# Fitting a nanobody to a HamA domain

How can a protein grip a surface crowded with charged side chains? Binding strips water from those groups, so they need polar partners, while the nonpolar patches between them need a close fit. The target here is the anti-bacteriophage protein A/HamA C-terminal domain-containing protein from a Chloroflexota bacterium. All structures and outcomes are computed, so experiments might show something different.

Target sequence: MARTTIPGAAVERLAHHLFDGTAREPMADELAVWLTRSPRFRAFVEAHRDKIRKKLRGATDAEARRDVRAELGAAHLLLADRRIDLAFEAYGSGKVGPDFTVSFRGERSFNLEVTRSRRAPEALADGGPLLPKLRQLPPSVPNALLVAIEAGGAEEFDVAALTRALRARADARDEEFLASRGFDGTRGFYQRYLRLGAVLVWCESATGGERASLWTNASARTPVPERAARACLLRLRDG

Starting nanobody: DVQLQASGGGSVQAGGSLRLSCVASQNLNSIRFMGWYRQVPGSQRERVALIAKDVLLYAGSVEGRFTISRDNAKNSIYLQMNNLKPEDSAVYYCRATTTPGYWGQGTQVTVSS

This is the structural model for those sequences.
């Protein structure tokens, strides 16, 4: 079995700073594993340690901590590819903006927002985690969403089926549905939908063997560069 | 449902060695990482060592003296403790980490000067 060992004191100091000496949690141990495994992720966490600590302190319940875990887990996987760089919360703490800005070689940078899906079947029926995020997408920049599905919920999340269903409702002018989701009619829905360039789905496996998929919006006004999106997909699959 | 049985503790003089064992009631292949923790009365448990598929991590205070290992055929993890010091005295626990994590029953290690 291949082994990686680094000085435990450096990892311990960083983990202690992030969790401020709080009770041992599974997330703290998991983060220590990621910090040990990936020098680039460790450098990313060190560069943003105060911001990450603030997010963790503000995550006062288990669900909020799992949201932060999903963001850090995504960064851990993506930074394994040395061609990928991440800017973390570039719009500033407390401001509306993406979790990450992704840079890939000479391609145009794109925004990546991470969200967790807890119950995939209800996500399809309700528009799931996509609808609230659509309303938040900035114009005139490439935007991607990353839908994270935790281990134990190993369900399919069919973005193509979901987006078809949402467009069908908008085309049918189902204004009650659209209004209930915060859109100003069909035009308001499409104004936001066209800002979405891609969706990545990342399905964690309890036993390893991560699954991931990429959906691209052929109608997007500002597409996510295909090579960059596929590089991210490959890192999510390699788990 | 998953039960963990830690054993191998005891009393030794400083500089001595002990080997702790932790046996799980279920197959360990489904568990992402596992570890040893220790606790002195009145304090929180602290991480001593972690083992995952491709990673070994040790607390700075035990690095170079302790070795964690895994035997999937026996559903066990081990902690080889060498050059023991009085400050290593504690109740040692093993943990198999999934969501939620699983704790082993503790085993006492006492190191006399």
């Amino acid at each position: 079995m291949a082994r990686t060992t680094i000085p435990g004191a450096a990892v311990e100091r960083l983990a202690h700073h992030l969790f401020d000496g709080t009770a041992r949690e599974p997330m703290a141990d998991e983060l220590a594993v990621w910090l040990t495994r990936s020098p680039r992720f460790r450098a990313f966490v060190e560069a943003h340690r105060d911001k990450i600590r603030k997010k963790l302190r503000g995550a006062t319940d288990a669900e909020a901590r799992r949201d932060v875990r999903a963001e850090l887990g995504a960064a851990h996987l993506l930074l394994a590819d040395r061609r990928i760089d991440l800017a973390f919360e570039a719009y500033g703490s407390g401001k509306v903006g993406p979790d990450f800005t992704v840079s890939f070689r000479g391609e145009r940078s794109f925004n990546l927002e991470v969200t967790r899906s807890r119950r995939a079947p209800e996500a399809l029926a309700d528009g799931g985690p996509l609808l609230p995020k659509l309303r938040q997408l900035p114009p005139s920049v490439p935007n991607a969403l990353l839908v994270a599905i935790e281990a134990g919920g190993a369900e399919e999340f069919d973005v193509a089926a979901l987006t078809r269903a949402l467009r069908a409702r908008a085309d049918a002018r189902d204004e009650e549905f659209l209004a209930s989701r915060g859109f100003d009619g069909t035009r308001g829905f499409y104004q936001r939908y066209l800002r979405l360039g891609a969706v990545l789905v990342w399905c964690e496996s309890a036993t390893g063997g991560e699954r991931a998929s990429l959906w691209t919006n052929a109608s997007a006004r500002t597409p996510v560069p295909e090579r960059a999106a596929r590089a991210c997909l490959l890192r999510l699959r390699d788990g | 449902d998953v039960q963990l049985q830690a054993s191998g503790g005891g009393s030794v003089q400083a500089g001595g060695s002990l080997r702790l064992s932790c046996v799980a009631s279920q197959n360990l292949n489904s568990i992402r990482f596992m570890g040893w923790y220790r606790q002195v009365p009145g304090s929180q448990r602290e991480r001593v060592a972690l083992i995952a598929k491709d990673v070994l991590l040790y607390a700075g205070s035990v690095e170079g003296r302790f070795t964690i290992s895994r035997d999937n055929a026996k559903n066990s993890i081990y902690l080889q403790m060498n050059n023991l010091k009085p400050e290593d005295s504690a109740v040692y626990y093993c943990r198999a980490t999934t969501t939620p994590g699983y704790w082993g029953q503790g085993t006492q290690v006492t190191v006399s000067s």

Numbering is sequential along each chain, without an antibody scheme. Target residues are always labelled as such; all others are the binder's. Initially, framework residues Y37 and R47 join R95, in the binding loop CDR3, around target D29, while CDR1 and CDR2 lie against the same helix.

1. Problem: How does L to F at position 57, in CDR2, look for binding? Solution: Poor; predicted binding deteriorates. Leucine rests against target A32, but the variant cannot be placed reliably, so its contacts offer no explanation. The starting design stays.

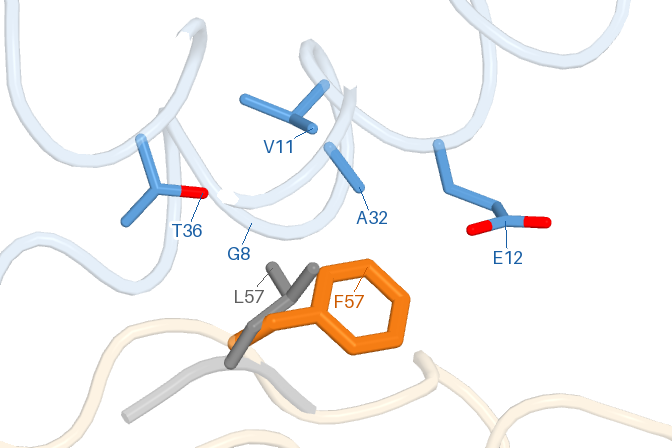
L to F at position 57 near target V11, E12 and A32, with the old side chain gray, the new one orange and target residues blue. These views use one predicted model apiece and draw its polar contacts as dashes; a bond that most other predictions lack is treated as absent in the text.

2. Problem: Suppose P to D at position 100, in CDR3, were present. Would this nanobody become a poorer binder? Solution: No, a far better one, as modelled. Proline makes no lasting contact, and aspartate only grazes target R66. Elsewhere, D54 gains packing against target R37, and R32 loses its salt bridge to target E210. These changes hardly explain so large a gain; removing proline may free the loop. The substitution is kept.

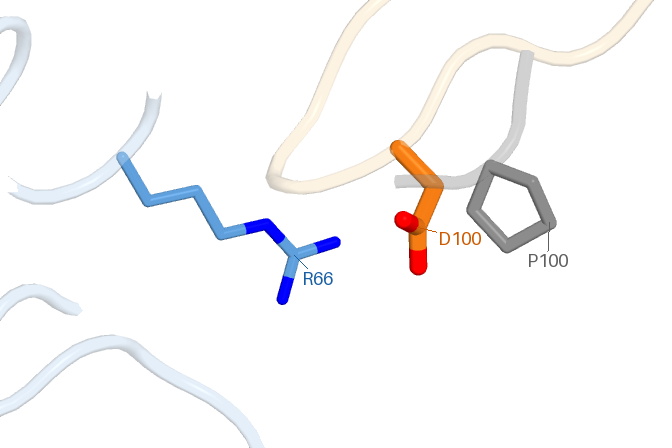
P to D at position 100, with target R66.

3. Problem: A candidate combines F to V at position 33, L to T at 56, T to I at 97 and D to P at 100. Is it stronger or weaker than the best design so far? Solution: Far weaker, by prediction. I97 gains packing on target P26 and D29, but position 33 loses target D29 and E30, and position 56 loosens from target R3. Restoring proline plausibly contributes, though no substitution is isolated.

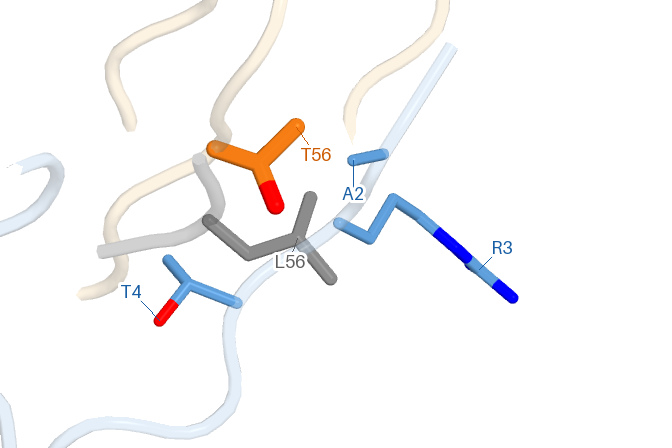
L to T at position 56, with target R3 and T4.

4. Problem: Is S to N at position 30, in CDR1, likely to hurt the interaction? Solution: No, predicted binding stays about the same. Serine only skims target A206 and T207, and asparagine finds no steady partner, so little seems at stake. Serine stays.

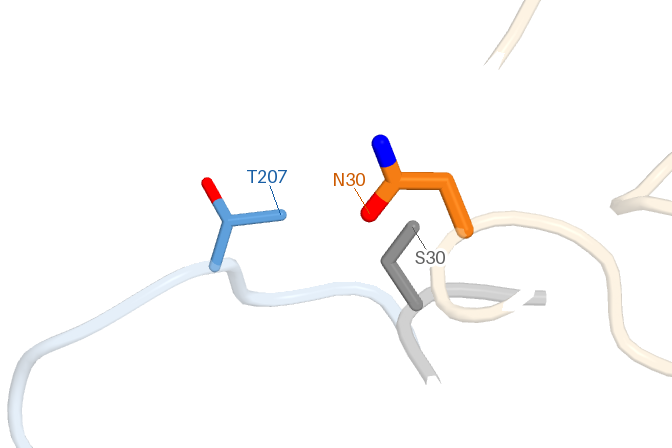
S to N at position 30, with target T207.

5. Problem: How does R to A at position 32, in CDR1, look for binding? Solution: Unremarkable, with computed binding essentially unchanged. Alanine gives up salt bridges to target E30 and E204, but also removes a positive charge near target R69. The lost attraction and relieved repulsion may cancel. Arginine stays.

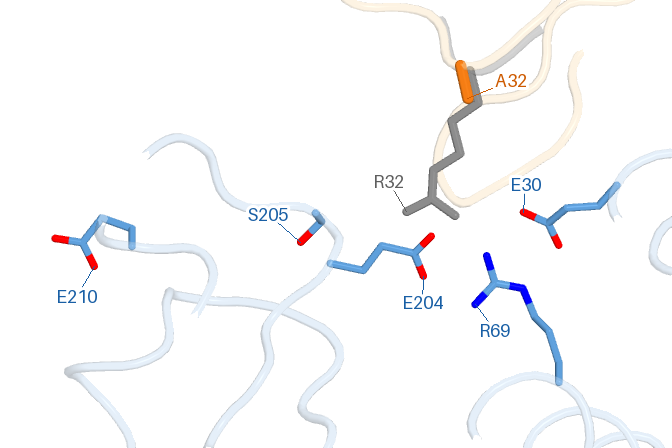
R to A at position 32, with target E30, R69 and E204.

6. Problem: Suppose F to V at position 33, in CDR1, were present alone. Would the binder be poorer? Solution: No, it is predicted to be better. Valine keeps the ring's contacts with target D29, E30 and V33. R32 now packs against target E30 and A52 against target V33, although L56 leaves target R3. A compact side chain may let its neighbours settle closer. Valine is carried forward.

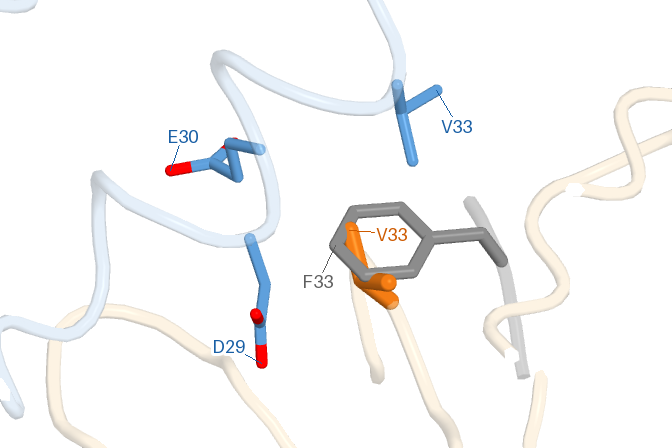
F to V at position 33, with target D29, E30 and V33.

7. Problem: Do R to M at position 32, V to L at 33, L to D at 56 and D to E at 100 make a stronger or a weaker binder? Solution: A much weaker one in the model. Salt bridges to target E30, E204 and R66 disappear, as does packing by Y37 and A52. Leucine may hold the helix farther away, but the effects cannot be separated.

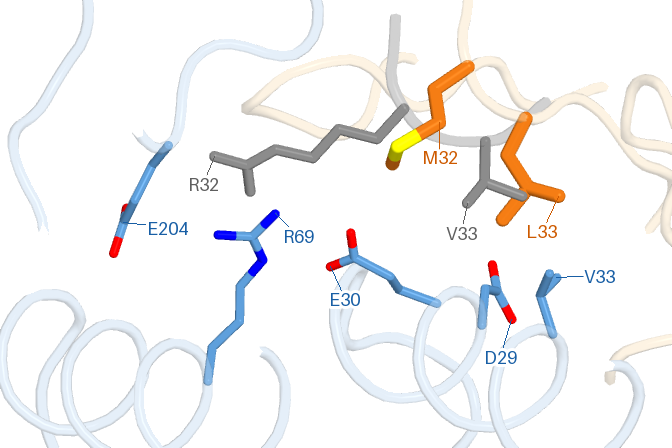
V to L at position 33 and R to M at 32, with target D29, E30, V33 and E204.

8. Problem: Is L to Y at position 50, in CDR2, likely to hurt? Solution: Yes, the predicted loss is large. Tyrosine keeps leucine's contact with target D29, adds a hydrogen bond to it and reaches target A32. However, Y37 and L57 lose their packing on those residues, suggesting that the ring crowds out its neighbours.

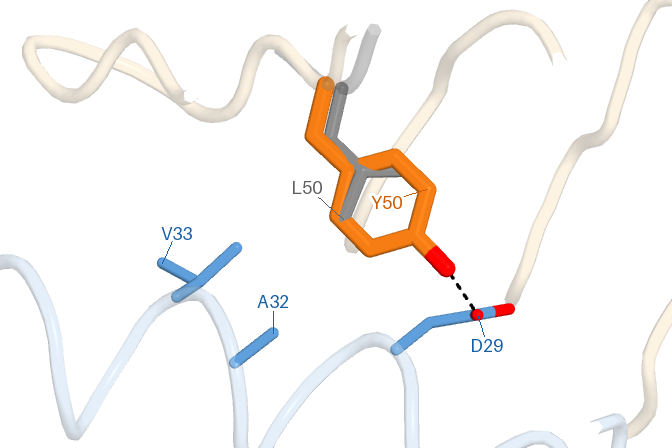
L to Y at position 50, with target D29 and A32.

9. Problem: How do V to Y at position 33, A to F at 52, T to Q at 99 and G to Y at 101 look together? Solution: Poor; modelled binding deteriorates sharply. New hydrogen bonds reach target E30 and the backbone of target R24 and A151, yet the binder shifts and Y37 loses packing on target D29. Three added rings may be too much bulk.

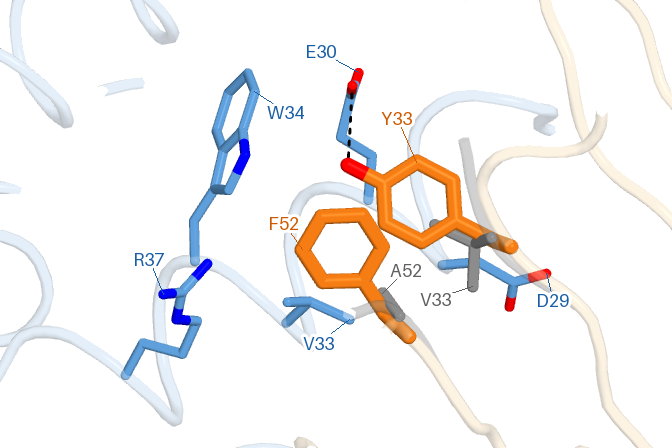
V to Y at position 33 and A to F at 52, with target D29, E30 and V33.

10. Problem: Suppose L to G at position 50, L to F at 56, L to V at 57 and R to G at 95 were present. Would the binder be poorer? Solution: Yes, far poorer, by prediction. The glycines remove packing and a salt bridge at target D29, plus a hydrogen bond to the backbone of target R24. The binder moves, and new contacts from F56 and V57 apparently cannot compensate.

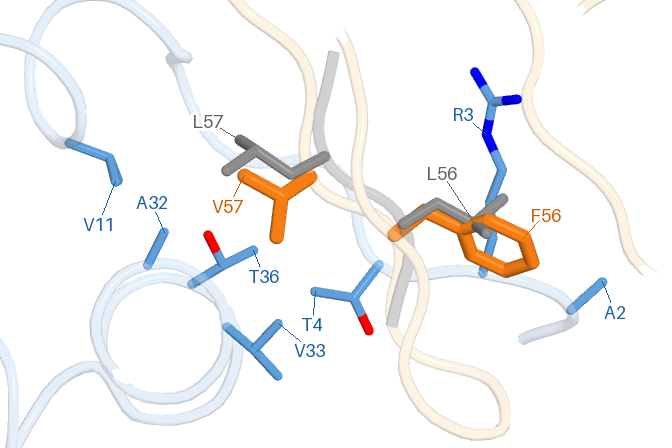
L to V at position 57 and L to F at 56, with target R3, V33 and T36.

11. Problem: Which describes D to Q at position 100: stronger than the best design so far, or weaker? Solution: Neither; it is expected to bind equivalently. Aspartate by now forms a salt bridge with target R66, whereas glutamine merely brushes target P26. This suggests that the earlier gain owes more to losing proline than to adding charge. Aspartate stays.

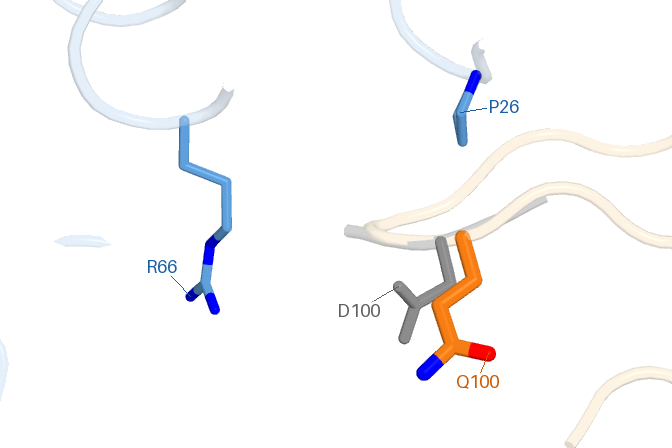
D to Q at position 100, with target P26 and R66.

12. Problem: Are A to R at position 52, L to I at 57, T to M at 99 and D to E at 100 likely to hurt? Solution: Yes, predicted binding falls. Position 57 trades target A32 for target V33 and T36, M99 lies against target R66 and E150, and E100 keeps the salt bridge. The contacts show no clear cause, though a bulky, charged R52 may suit nonpolar target V33 poorly.

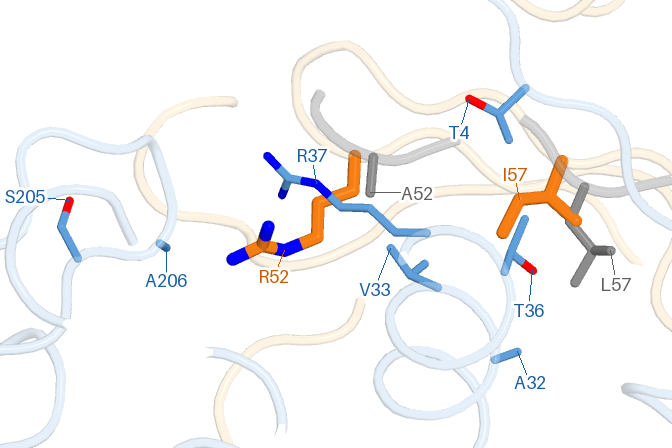
L to I at position 57 and A to R at 52, with target A32, V33 and T36.

13. Problem: How does V to H at position 33 look for binding? Solution: Poor; computed binding drops steeply. Histidine still meets target D29, E30 and V33, but R32, Y37 and A52 all lose packing. As with phenylalanine, a ring here seems to obstruct a close fit.

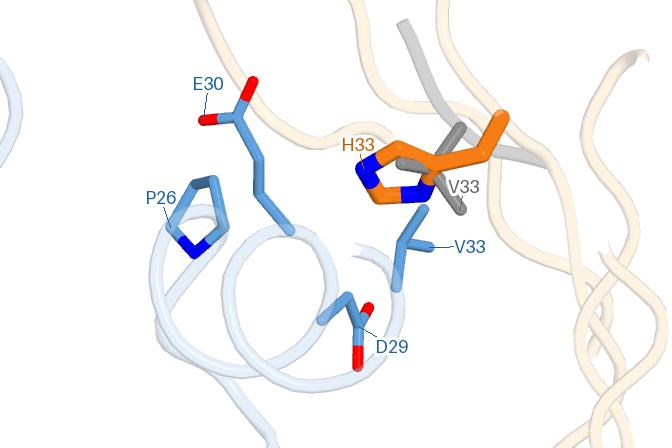
V to H at position 33, with target D29, E30 and V33.

14. Problem: Suppose R to K at position 32, L to E at 50, T to R at 97 and T to H at 98 were present. Would the binder be poorer? Solution: Yes, much poorer in the model. No dependable binding geometry emerges, so the new contacts are unknown. Repulsion between E50 and target D29 is one possible cause.

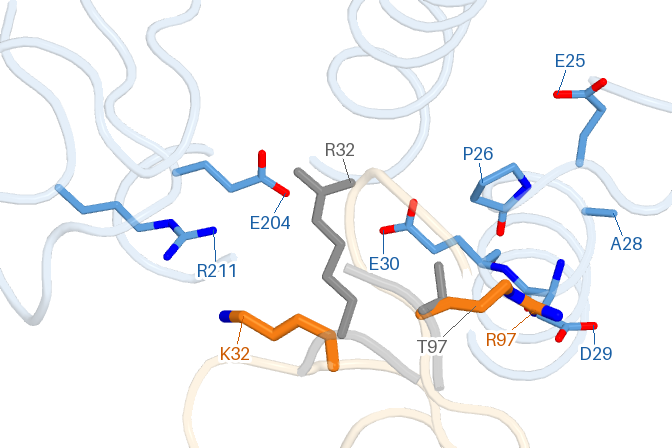
T to R at position 97 and R to K at 32, laid onto the earlier design's pose, with target P26, D29, E30 and E204.

15. Problem: Does L to A at position 56, in CDR2, give a stronger or a weaker binder? Solution: Neither; predicted binding is comparable. Both side chains only graze target T36, with alanine also near target T4, so this position appears peripheral. Leucine stays.

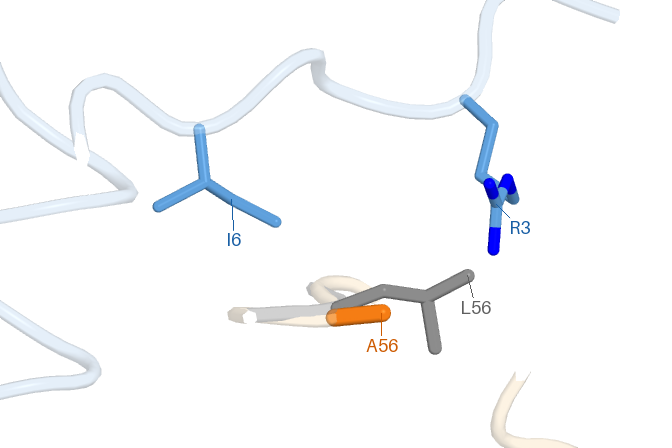
L to A at position 56, with target R3 and I6.

16. Problem: Are V to P at position 33, L to M at 50, T to L at 99 and G to N at 101 likely to hurt? Solution: Yes, severely, according to the prediction. P33 and M50 keep their predecessors' partners, and L99 and N101 add contacts, so the loss is not readily explained. Proline may distort CDR1, and K53 now approaches the like charge of target R37.

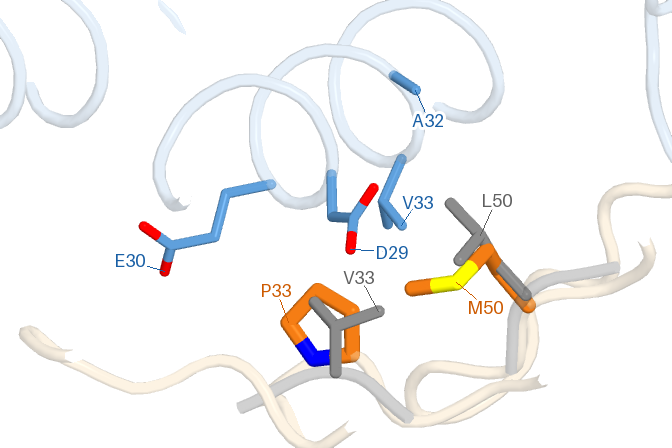
V to P at position 33 and L to M at 50, with target D29, E30 and V33.

17. Problem: How do L to F at position 57, T to V at 97, T to M at 98 and T to R at 99 look for binding? Solution: Promising: predicted binding improves. Position 57 moves from target A32 to target V11 and E12, and V97 extends its packing from target P26 to target D29 and E30. R99 replaces glancing contacts with salt bridges to target E63 and E150, despite nearby target R66 and R116. M98 has no steady partner. All are kept, and none earns sole credit.

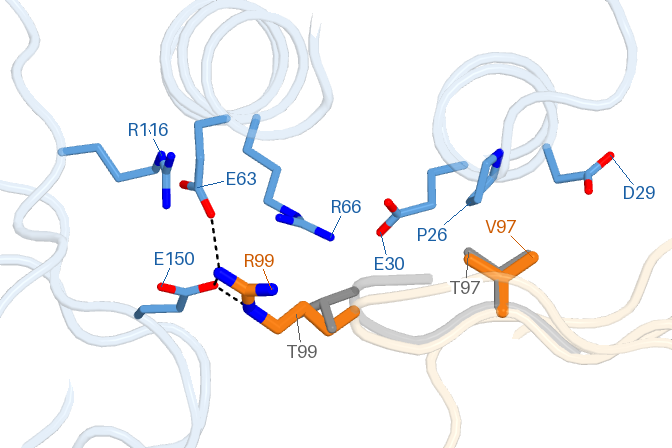
T to R at position 99 and T to V at 97, with target P26, D29, E63 and E150.

Candidate 17 is the best overall, with far better predicted binding than the start. It carries V33, F57, V97, M98, R99 and D100.

Final sequence: DVQLQASGGGSVQAGGSLRLSCVASQNLNSIRVMGWYRQVPGSQRERVALIAKDVLFYAGSVEGRFTISRDNAKNSIYLQMNNLKPEDSAVYYCRAVMRDGYWGQGTQVTVSS

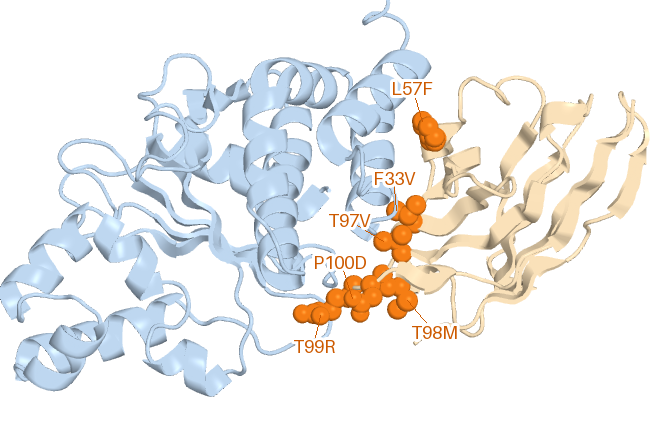
The final complex, with the target pale blue, the binder pale orange and side chains that differ from the start as orange spheres.

What does this target want? The predictions favor a close fit around target D29, with a hydrogen bond from Y37, salt bridges from R47 and R95, and packing from L50. Along that helix they favor compact nonpolar side chains, most clearly valine at position 33, accompanied by A52, V55 and V97. In CDR3, aspartate or glutamine suits position 100 better than proline. Arginine at 99 and phenylalanine at 57 are supported only in combination, and F57 alone fares worse in the starting design. Positions 30, 32 and 56 tolerate the single substitutions tried.

The predictions disfavor rings at positions 33 and 50, and combinations that strip target D29 of partners or place an acid beside it. In these models, an extra hydrogen bond does not make up for disturbing the packing around it.